The target is a DUF2288 domain-containing protein from Cellvibrionales: MTDQQVSRQHNEGRQNEEQELIARLNGETAKIDWHDLQTHYAAGNVVGITPAADLIKVAIEFNRDNAAQIQQWLADGSLFEISDQQAQQWFNDNQQLWALVIPPFVLVQQVAQ

The starting binder is a nanobody, numbered sequentially along its chain: EVQLLESGGGEVQPGGSLRLSCAASGFMFNLYSMSWYRQAPGKQREWVSTITRGGSTDYAESVKGRFTISRDNAKNTLYLQMSSLRAEDTAVYYCAAALLSSDLVLLQNEEGLDYWGQGTLVTVKP

Co-folded model of the target and the binder:
Amino acid sequence: MTDQQVSRQHNEGRQNEEQELIARLNGETAKIDWHDLQTHYAAGNVVGITPAADLIKVAIEFNRDNAAQIQQWLADGSLFEISDQQAQQWFNDNQQLWALVIPPFVLVQQVAQ
Amino acid sequence: EVQLLESGGGEVQPGGSLRLSCAASGFMFNLYSMSWYRQAPGKQREWVSTITRGGSTDYAESVKGRFTISRDNAKNTLYLQMSSLRAEDTAVYYCAAALLSSDLVLLQNEEGLDYWGQGTLVTVKP
């Protein structure tokens, strides 16, 4: 085996592990009523994600503890805190959200129109 | 605007207890690892304890078994319960925040911290 062949097989194994993580996170993502997230919201563990951002890519970077990327998304508003006003509005509207648990957080994203 | 506001400091007899609070606002508290530091008169500031965003805790050897760090994400508040206080615990105590999980070695060296509080004085008197 040449050094190039070993490096290529190593990179293919890493890509397969990432694809398995993506598939797992997709399978764990659920459409849920905001009403069912009240305990998590009351505990302060819900993180909002704008509809334009990729929920799975965000979840991957939380899983990796990638502070630099998360900081960028906080700065550009892709991630946000759900205010009490927003939470009340979603409650009144029976809002449905995409939700994904990355302990201790629940990541939520409004369903796109 | 970001704020970290410590409270609960005061005078206490040796062997006594105090509970410090750090009220946070202006940032997403639940995404941050939170730490306490202290600075005794004439000394350099030193790391005391960290609680990660996932709730894991670690302590400086000098306070282990006597101090307990905790957080309440719903109230955006960090706590330090101090028991069996000694004269060498006299210091200004600061809370500080670092985004996501943080390398404990970096935090012990006061690196990777995004926000600092103004401090609260704890005095242990004979």

The site on the target combines a hydrophobic surface (Val47, Phe62, Ala67, Ile70, Leu74, Phe80, Phe105), accessible backbone at Ala43 and Gly44, and the acidic Asp65 and Glu81. All structures and binding outcomes here come from computation, not measurement. Each variant is built on and compared with the incumbent, the best design so far.

What does L99V do in CDR3, where the binder's leucine rests against target Ala67, Ile70, Gln71 and Leu74?

Result: Predicted binding is reduced, and no reliable pose emerges. Valine may be too short to cover this helical patch.

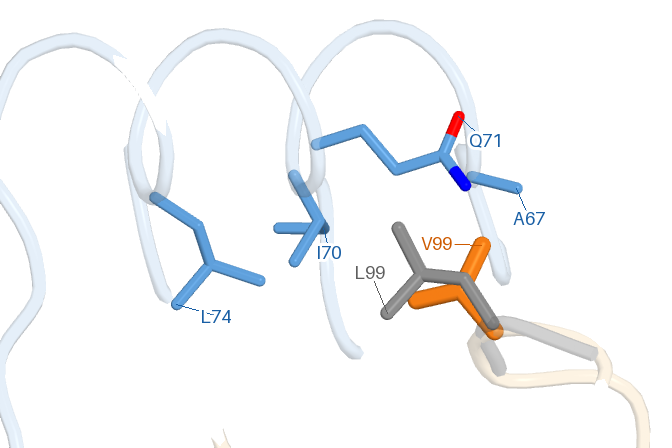
L99V beside target Ala67, Ile70, Gln71 and Leu74, with the old side chain gray, the new one orange and target residues blue. Each close-up shows one of several predicted models, with close polar atoms joined by dashes; some don't hold up in repeat predictions, and the text doesn't count them.

What if L99N at that position accompanies R53M in CDR2? Binder Arg53 forms a salt bridge with target Asp65, hydrogen-bonds to the Phe62 backbone and touches Phe105.

Result: The variant ranks lower and cannot be placed with confidence. Methionine cannot form the salt bridge and asparagine is polar, so either change could be responsible.

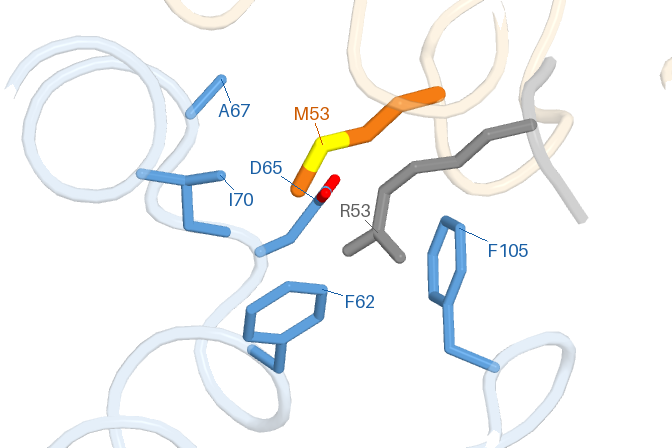
R53M near target Phe62, Asp65 and Phe105.

How do N30T and L31Y fare in CDR1? Binder Asn30 hydrogen-bonds to the target's Gly44 backbone and touches Phe105, while binder Leu31 meets target Phe62, Leu74 and Phe105.

Result: Computed binding goes down sharply, leaving the pose uncertain. Tyrosine may crowd the target's aromatic rings, though the two effects cannot be separated.

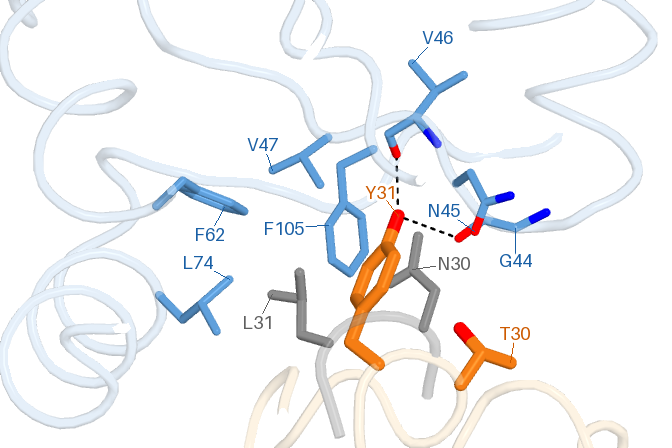
N30T and L31Y with target Gly44, Phe62, Leu74 and Phe105.

What about N30K alone, replacing the same asparagine beside target Gly44 and Phe105?

Result: Predicted binding is improved, and this variant becomes the incumbent. Binder Lys30 hydrogen-bonds to the backbone of target Gly44 and Val46, lies against Gly44 and Phe105, and forms a salt bridge with Glu81. Its reach and charge probably suit this polar edge.

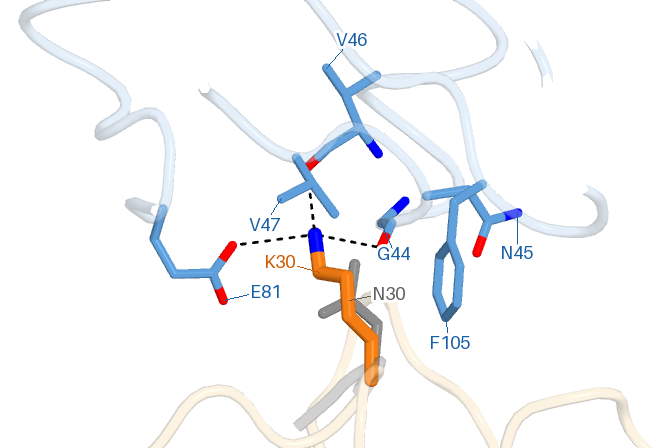
N30K with target Gly44, Val46, Glu81 and Phe105.

What follows from M28L and L31V in CDR1? Binder Met28 contacts target Leu74, Phe80 and Glu81, and binder Leu31 contacts target Phe62, Leu74 and Phe105.

Result: Predicted affinity is much lower. Binder Leu28 loses target Phe80, and binder Val31 loses target Leu74, which binder Tyr32 now touches. The hydrogen bond from framework Asn73 to target Asn45 also disappears. Looser packing is plausible, but this variant alone cannot assign blame.

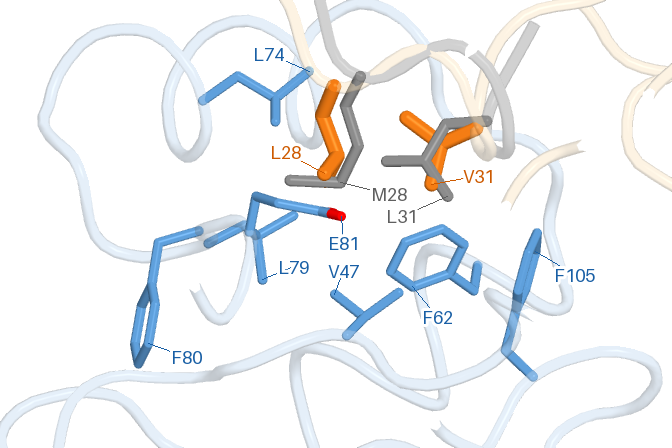
M28L and L31V among target Phe62, Leu74, Phe80 and Phe105.

How does K30Y with L99N compare? These replace the lysine bonded to target Gly44, Val46 and Glu81, and the leucine on the target helix around Ile70.

Result: The pair is predicted to be very damaging and yields no trustworthy pose. Losing the lysine's polar bonds and the leucine's hydrophobic surface could both matter.

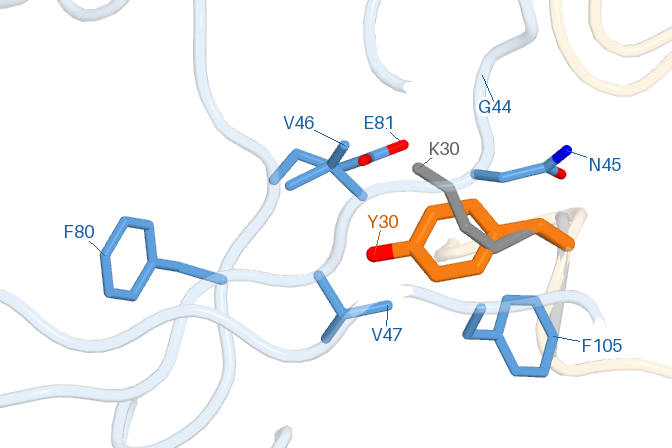
K30Y overlaid on the incumbent's pose, near target Gly44, Val46, Glu81 and Phe105.

What happens with K30V and L31V? Both old residues touch target Phe105, with the lysine also bonding to Gly44, Val46 and Glu81, and the leucine reaching Phe62 and Leu74.

Result: The variant ranks higher, and both valines are carried forward. Binder Val30 touches only target Phe105, and binder Val31 touches target Phe62 and Phe105. Contacts are lost here, so they do not explain the gain.

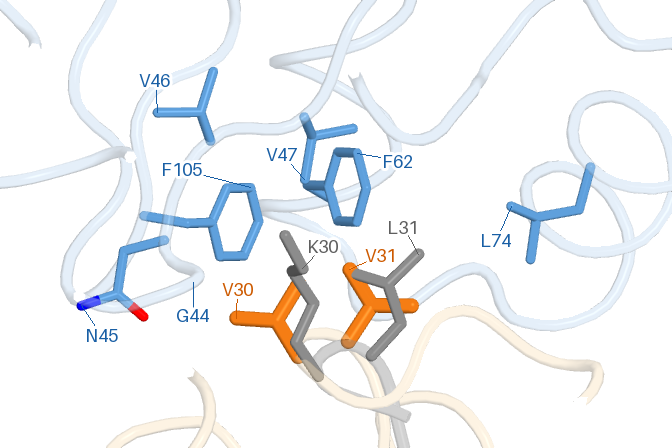
K30V and L31V with target Gly44, Phe62, Leu74 and Phe105.

What is the effect of M28I with V30S? Binder Met28 now lies against target Val47, Leu74, Phe80 and Glu81, and binder Val30 against target Phe105.

Result: Predicted binding is greatly reduced, with no dependable pose. Branched isoleucine may fit poorly where flexible methionine sits, and serine offers an aromatic ring little surface.

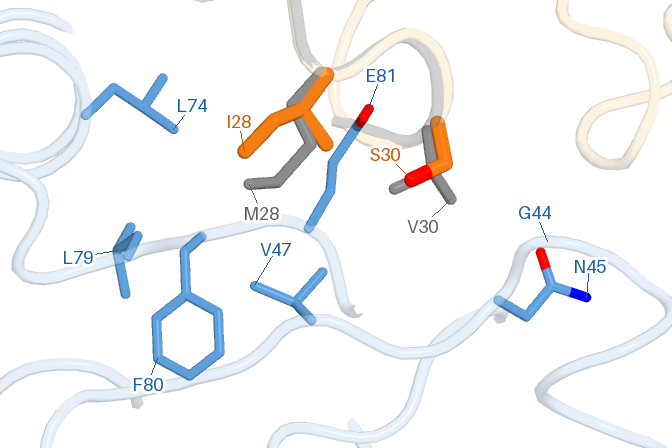
M28I and V30S overlaid on the incumbent's pose, near target Gly44, Val47, Leu74 and Phe80.

What do the tyrosines of R53Y and L99Y bring? The binder's arginine bonds to target Phe62 and Asp65, and its leucine covers target Ala67, Ile70, Gln71 and Leu74.

Result: Computed binding goes down steeply, and the binder's placement is unclear. Either ring might be too bulky for its position.

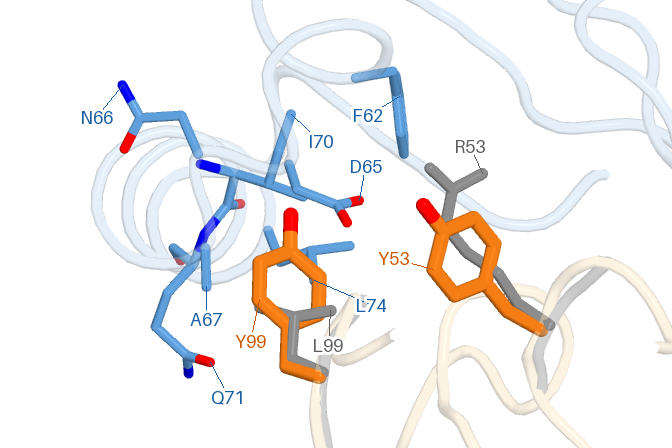
R53Y and L99Y overlaid on the incumbent's pose, near target Phe62, Asp65, Ile70 and Leu74.

How about V30Y with L99V, replacing the valine on target Phe105 and the leucine on that same helix?

Result: This variant ranks far lower and has no convincing pose. L99V was already unfavorable alone, and a large ring at binder position 30 may add crowding.

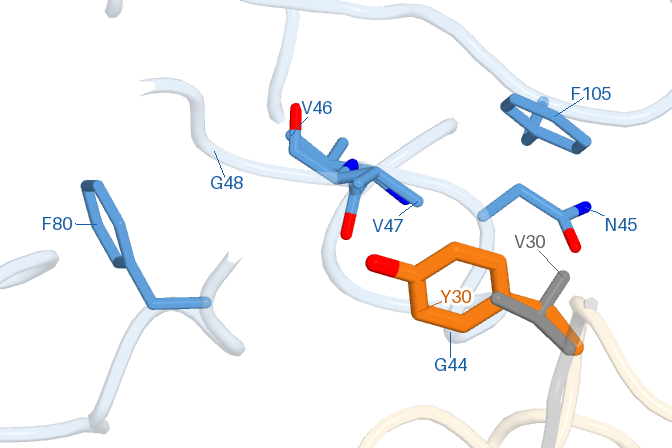
V30Y overlaid on the incumbent's pose, near target Val47, Phe80 and Phe105.

Does F27R matter, where CDR1's Phe27 only grazes target Glu81?

Result: Predicted affinity is lower. The arginine also only brushes Glu81, without a salt bridge. Binder Ser101 gains a backbone hydrogen bond to target Asp65, while binder Leu100 loses target Asn66. These shifts give no clear explanation.

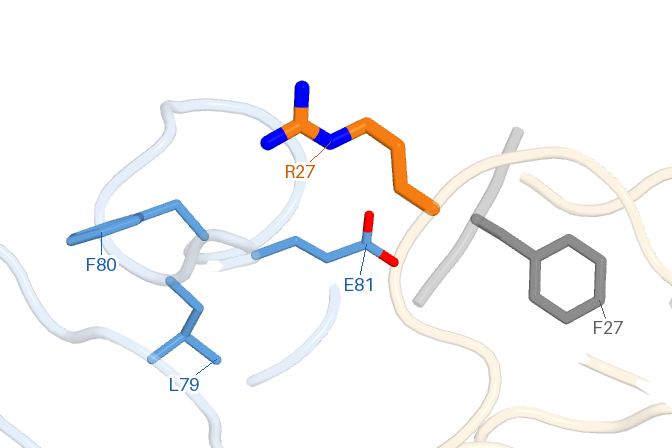
F27R near target Leu79, Phe80 and Glu81.

What does V30K do, returning lysine in place of the valine that touches target Phe105?

Result: Predicted binding is essentially unchanged, and the incumbent keeps Val30. Lysine recovers its bonds to target Gly44, Val46 and Glu81, and both it and binder Arg53 touch target Phe105. Since lysine and valine perform alike here, the earlier gain from the paired valines probably comes from L31V. This variant also differs from the M28L and L31V variant only at position 28, which points to M28L for that loss.

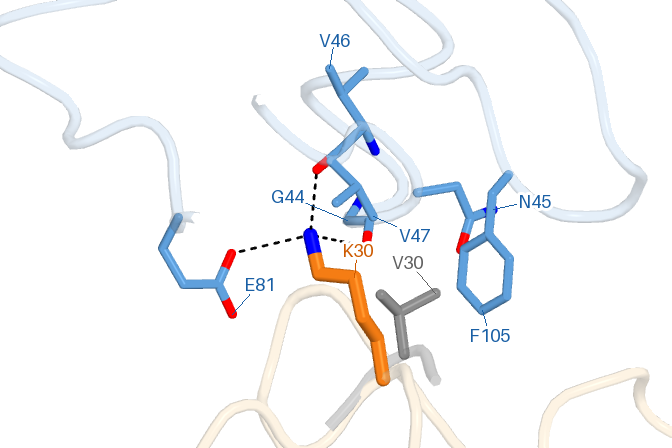
V30K with target Gly44, Val46, Glu81 and Phe105.

And V30M, at that same contact with target Phe105?

Result: The change is predicted to be strongly damaging. Methionine touches target Asn45, Val46, Val47 and Phe105, and binder Arg53 also reaches Phe105. However, framework Ala74 loses its backbone hydrogen bond with target Ala43, and binder Leu100 loses target Asn66. A long side chain without lysine's polar tip may nudge the binder out of register.

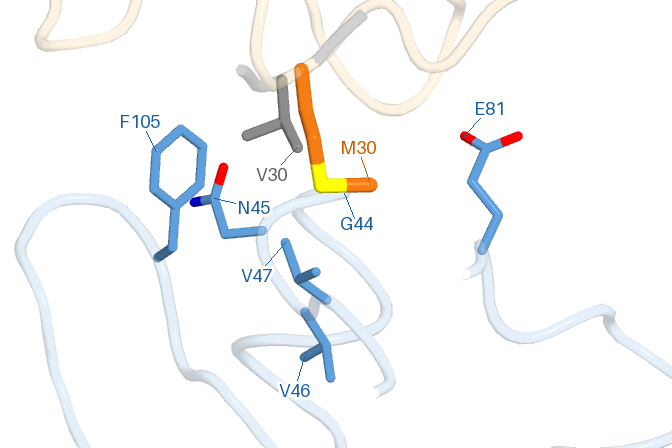
V30M with target Asn45, Val46, Val47 and Phe105.

What comes of F29K with R53H? CDR1's Phe29 has only glancing contact with target Glu81, while binder Arg53 bonds to target Asp65 and the Phe62 backbone.

Result: Predicted affinity is far lower, and the pose is unresolved. Phe29 may support the binder's own loop, and histidine probably cannot reproduce arginine's bonds.

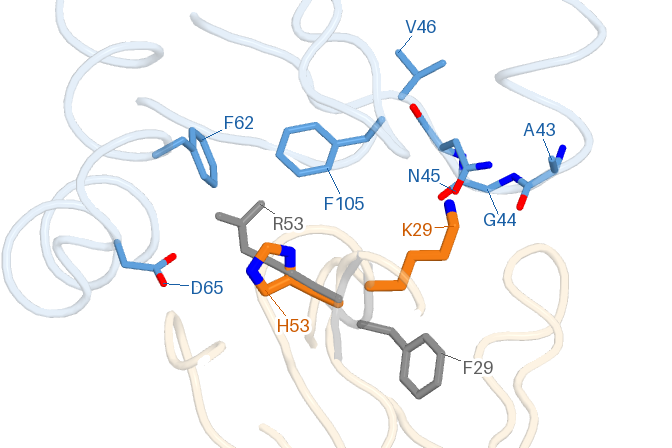
F29K and R53H overlaid on the incumbent's pose, near target Gly44, Phe62 and Asp65.

How do F29E and R53F behave, replacing the same neighbors of target Glu81, Phe62 and Asp65?

Result: Predicted binding is again much reduced, without a reliable pose. A charge at binder position 29 might disturb CDR1, but neither variant separates this from replacing Arg53.

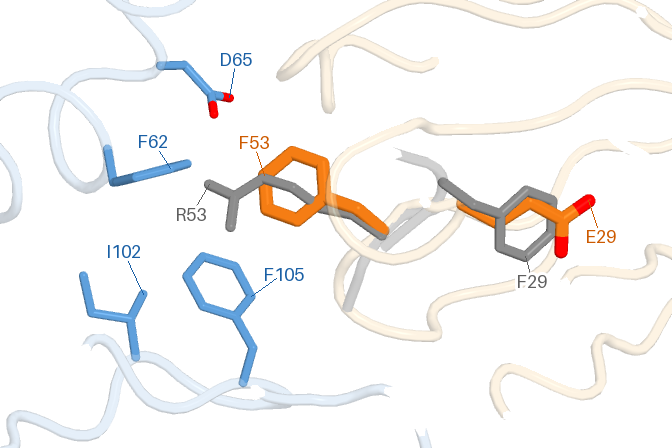
F29E and R53F overlaid on the incumbent's pose, near target Phe62, Asp65 and Phe105.

What do M28V and L100K do together? Binder Met28 contacts target Val47, Leu74, Phe80 and Glu81, and CDR3's Leu100 sits among target Phe62, Asp65, Asn66, Ala67 and Ile70.

Result: The pair ranks far lower. Binder Val28 keeps only target Leu74 and Phe80, binder Lys100 keeps only target Ala67, and binder Arg53 loses its hydrogen bond to the target's Phe62 backbone. Valine probably lacks methionine's reach, and a charged lysine may be a poor match for the largely nonpolar surface that leucine covers.

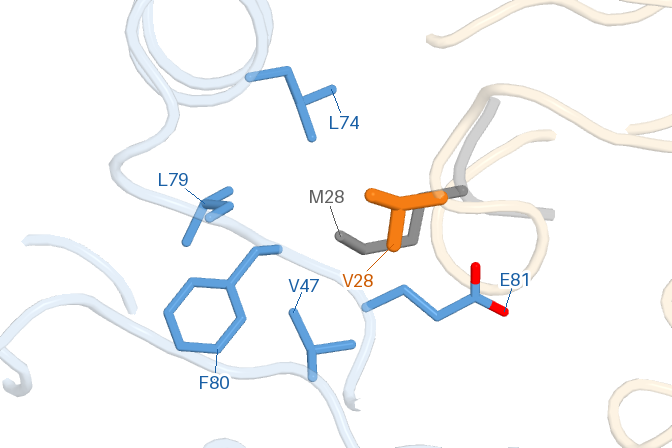
M28V near target Val47, Leu74, Phe80 and Glu81.

What about R53P with S101D? The arginine holds target Phe62 and Asp65, whereas CDR3's Ser101 has no consistent partner on the target.

Result: Computed binding goes up, and the variant becomes the incumbent. Binder Pro53 settles against target Pro104 and Phe105. Binder Asp101 makes a backbone hydrogen bond to target Asp65, although their negative charges lie close, and binder Ser102 loses its hydrogen bond to that residue. Compact nonpolar packing and the new bond may outweigh these costs, but neither change can be credited alone.

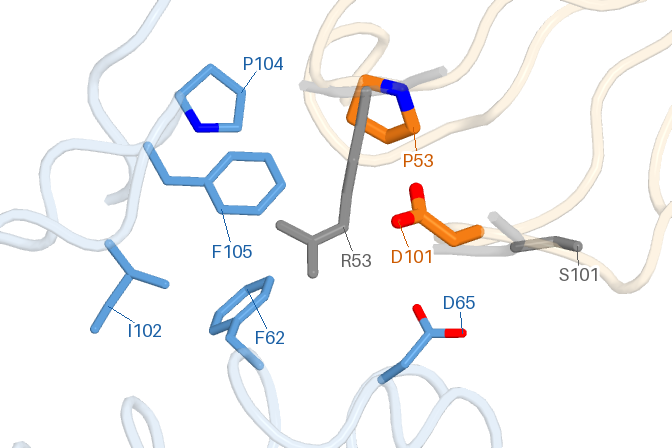
R53P and S101D with target Phe62, Asp65, Pro104 and Phe105.

The best design overall carries N30V, L31V, R53P and S101D, ranks far higher than the start and has a confidently predicted interface: EVQLLESGGGEVQPGGSLRLSCAASGFMFVVYSMSWYRQAPGKQREWVSTITPGGSTDYAESVKGRFTISRDNAKNTLYLQMSSLRAEDTAVYYCAAALLDSDLVLLQNEEGLDYWGQGTLVTVKP

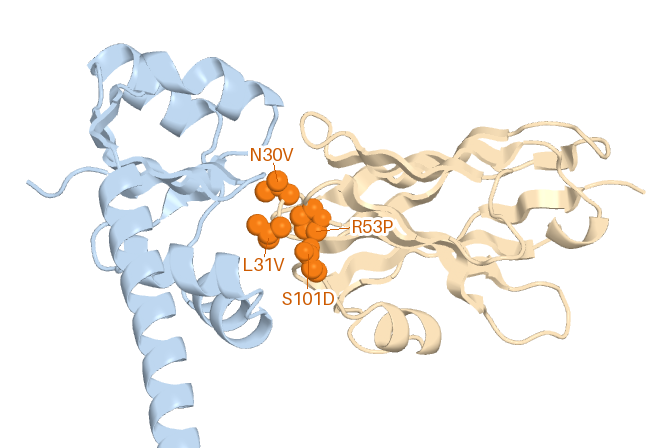
The whole final complex, with the target pale blue, the binder pale orange and the side chains that differ from the start as orange spheres.

Against this target, the predictions favor closely fitted hydrophobic side chains at binder positions 28, 99 and 100. Methionine at 28 reaches across target Val47, Leu74, Leu79, Phe80 and Glu81, while leucines at 99 and 100 cover the surface from target Phe62 to Leu74. Every variant that replaces one of these ranks lower, though most carry a second change. Framework Asn73 and Ala74 add hydrogen bonds to target Asn45 and Ala43.

Around target Phe105, the predictions mostly favor compact residues: valine at binder position 31, and proline at 53 when paired with aspartate at 101. Position 30 accepts either a small valine or a lysine that bonds to the target's backbone and Glu81. They disfavor methionine at 30 despite its extra contacts, leucine at 28, valine at 99 and arginine at 27. Aromatic rings at 30, 31, 53 or 99 and charges at 29 or 100 also look best avoided, although that evidence comes only from paired changes.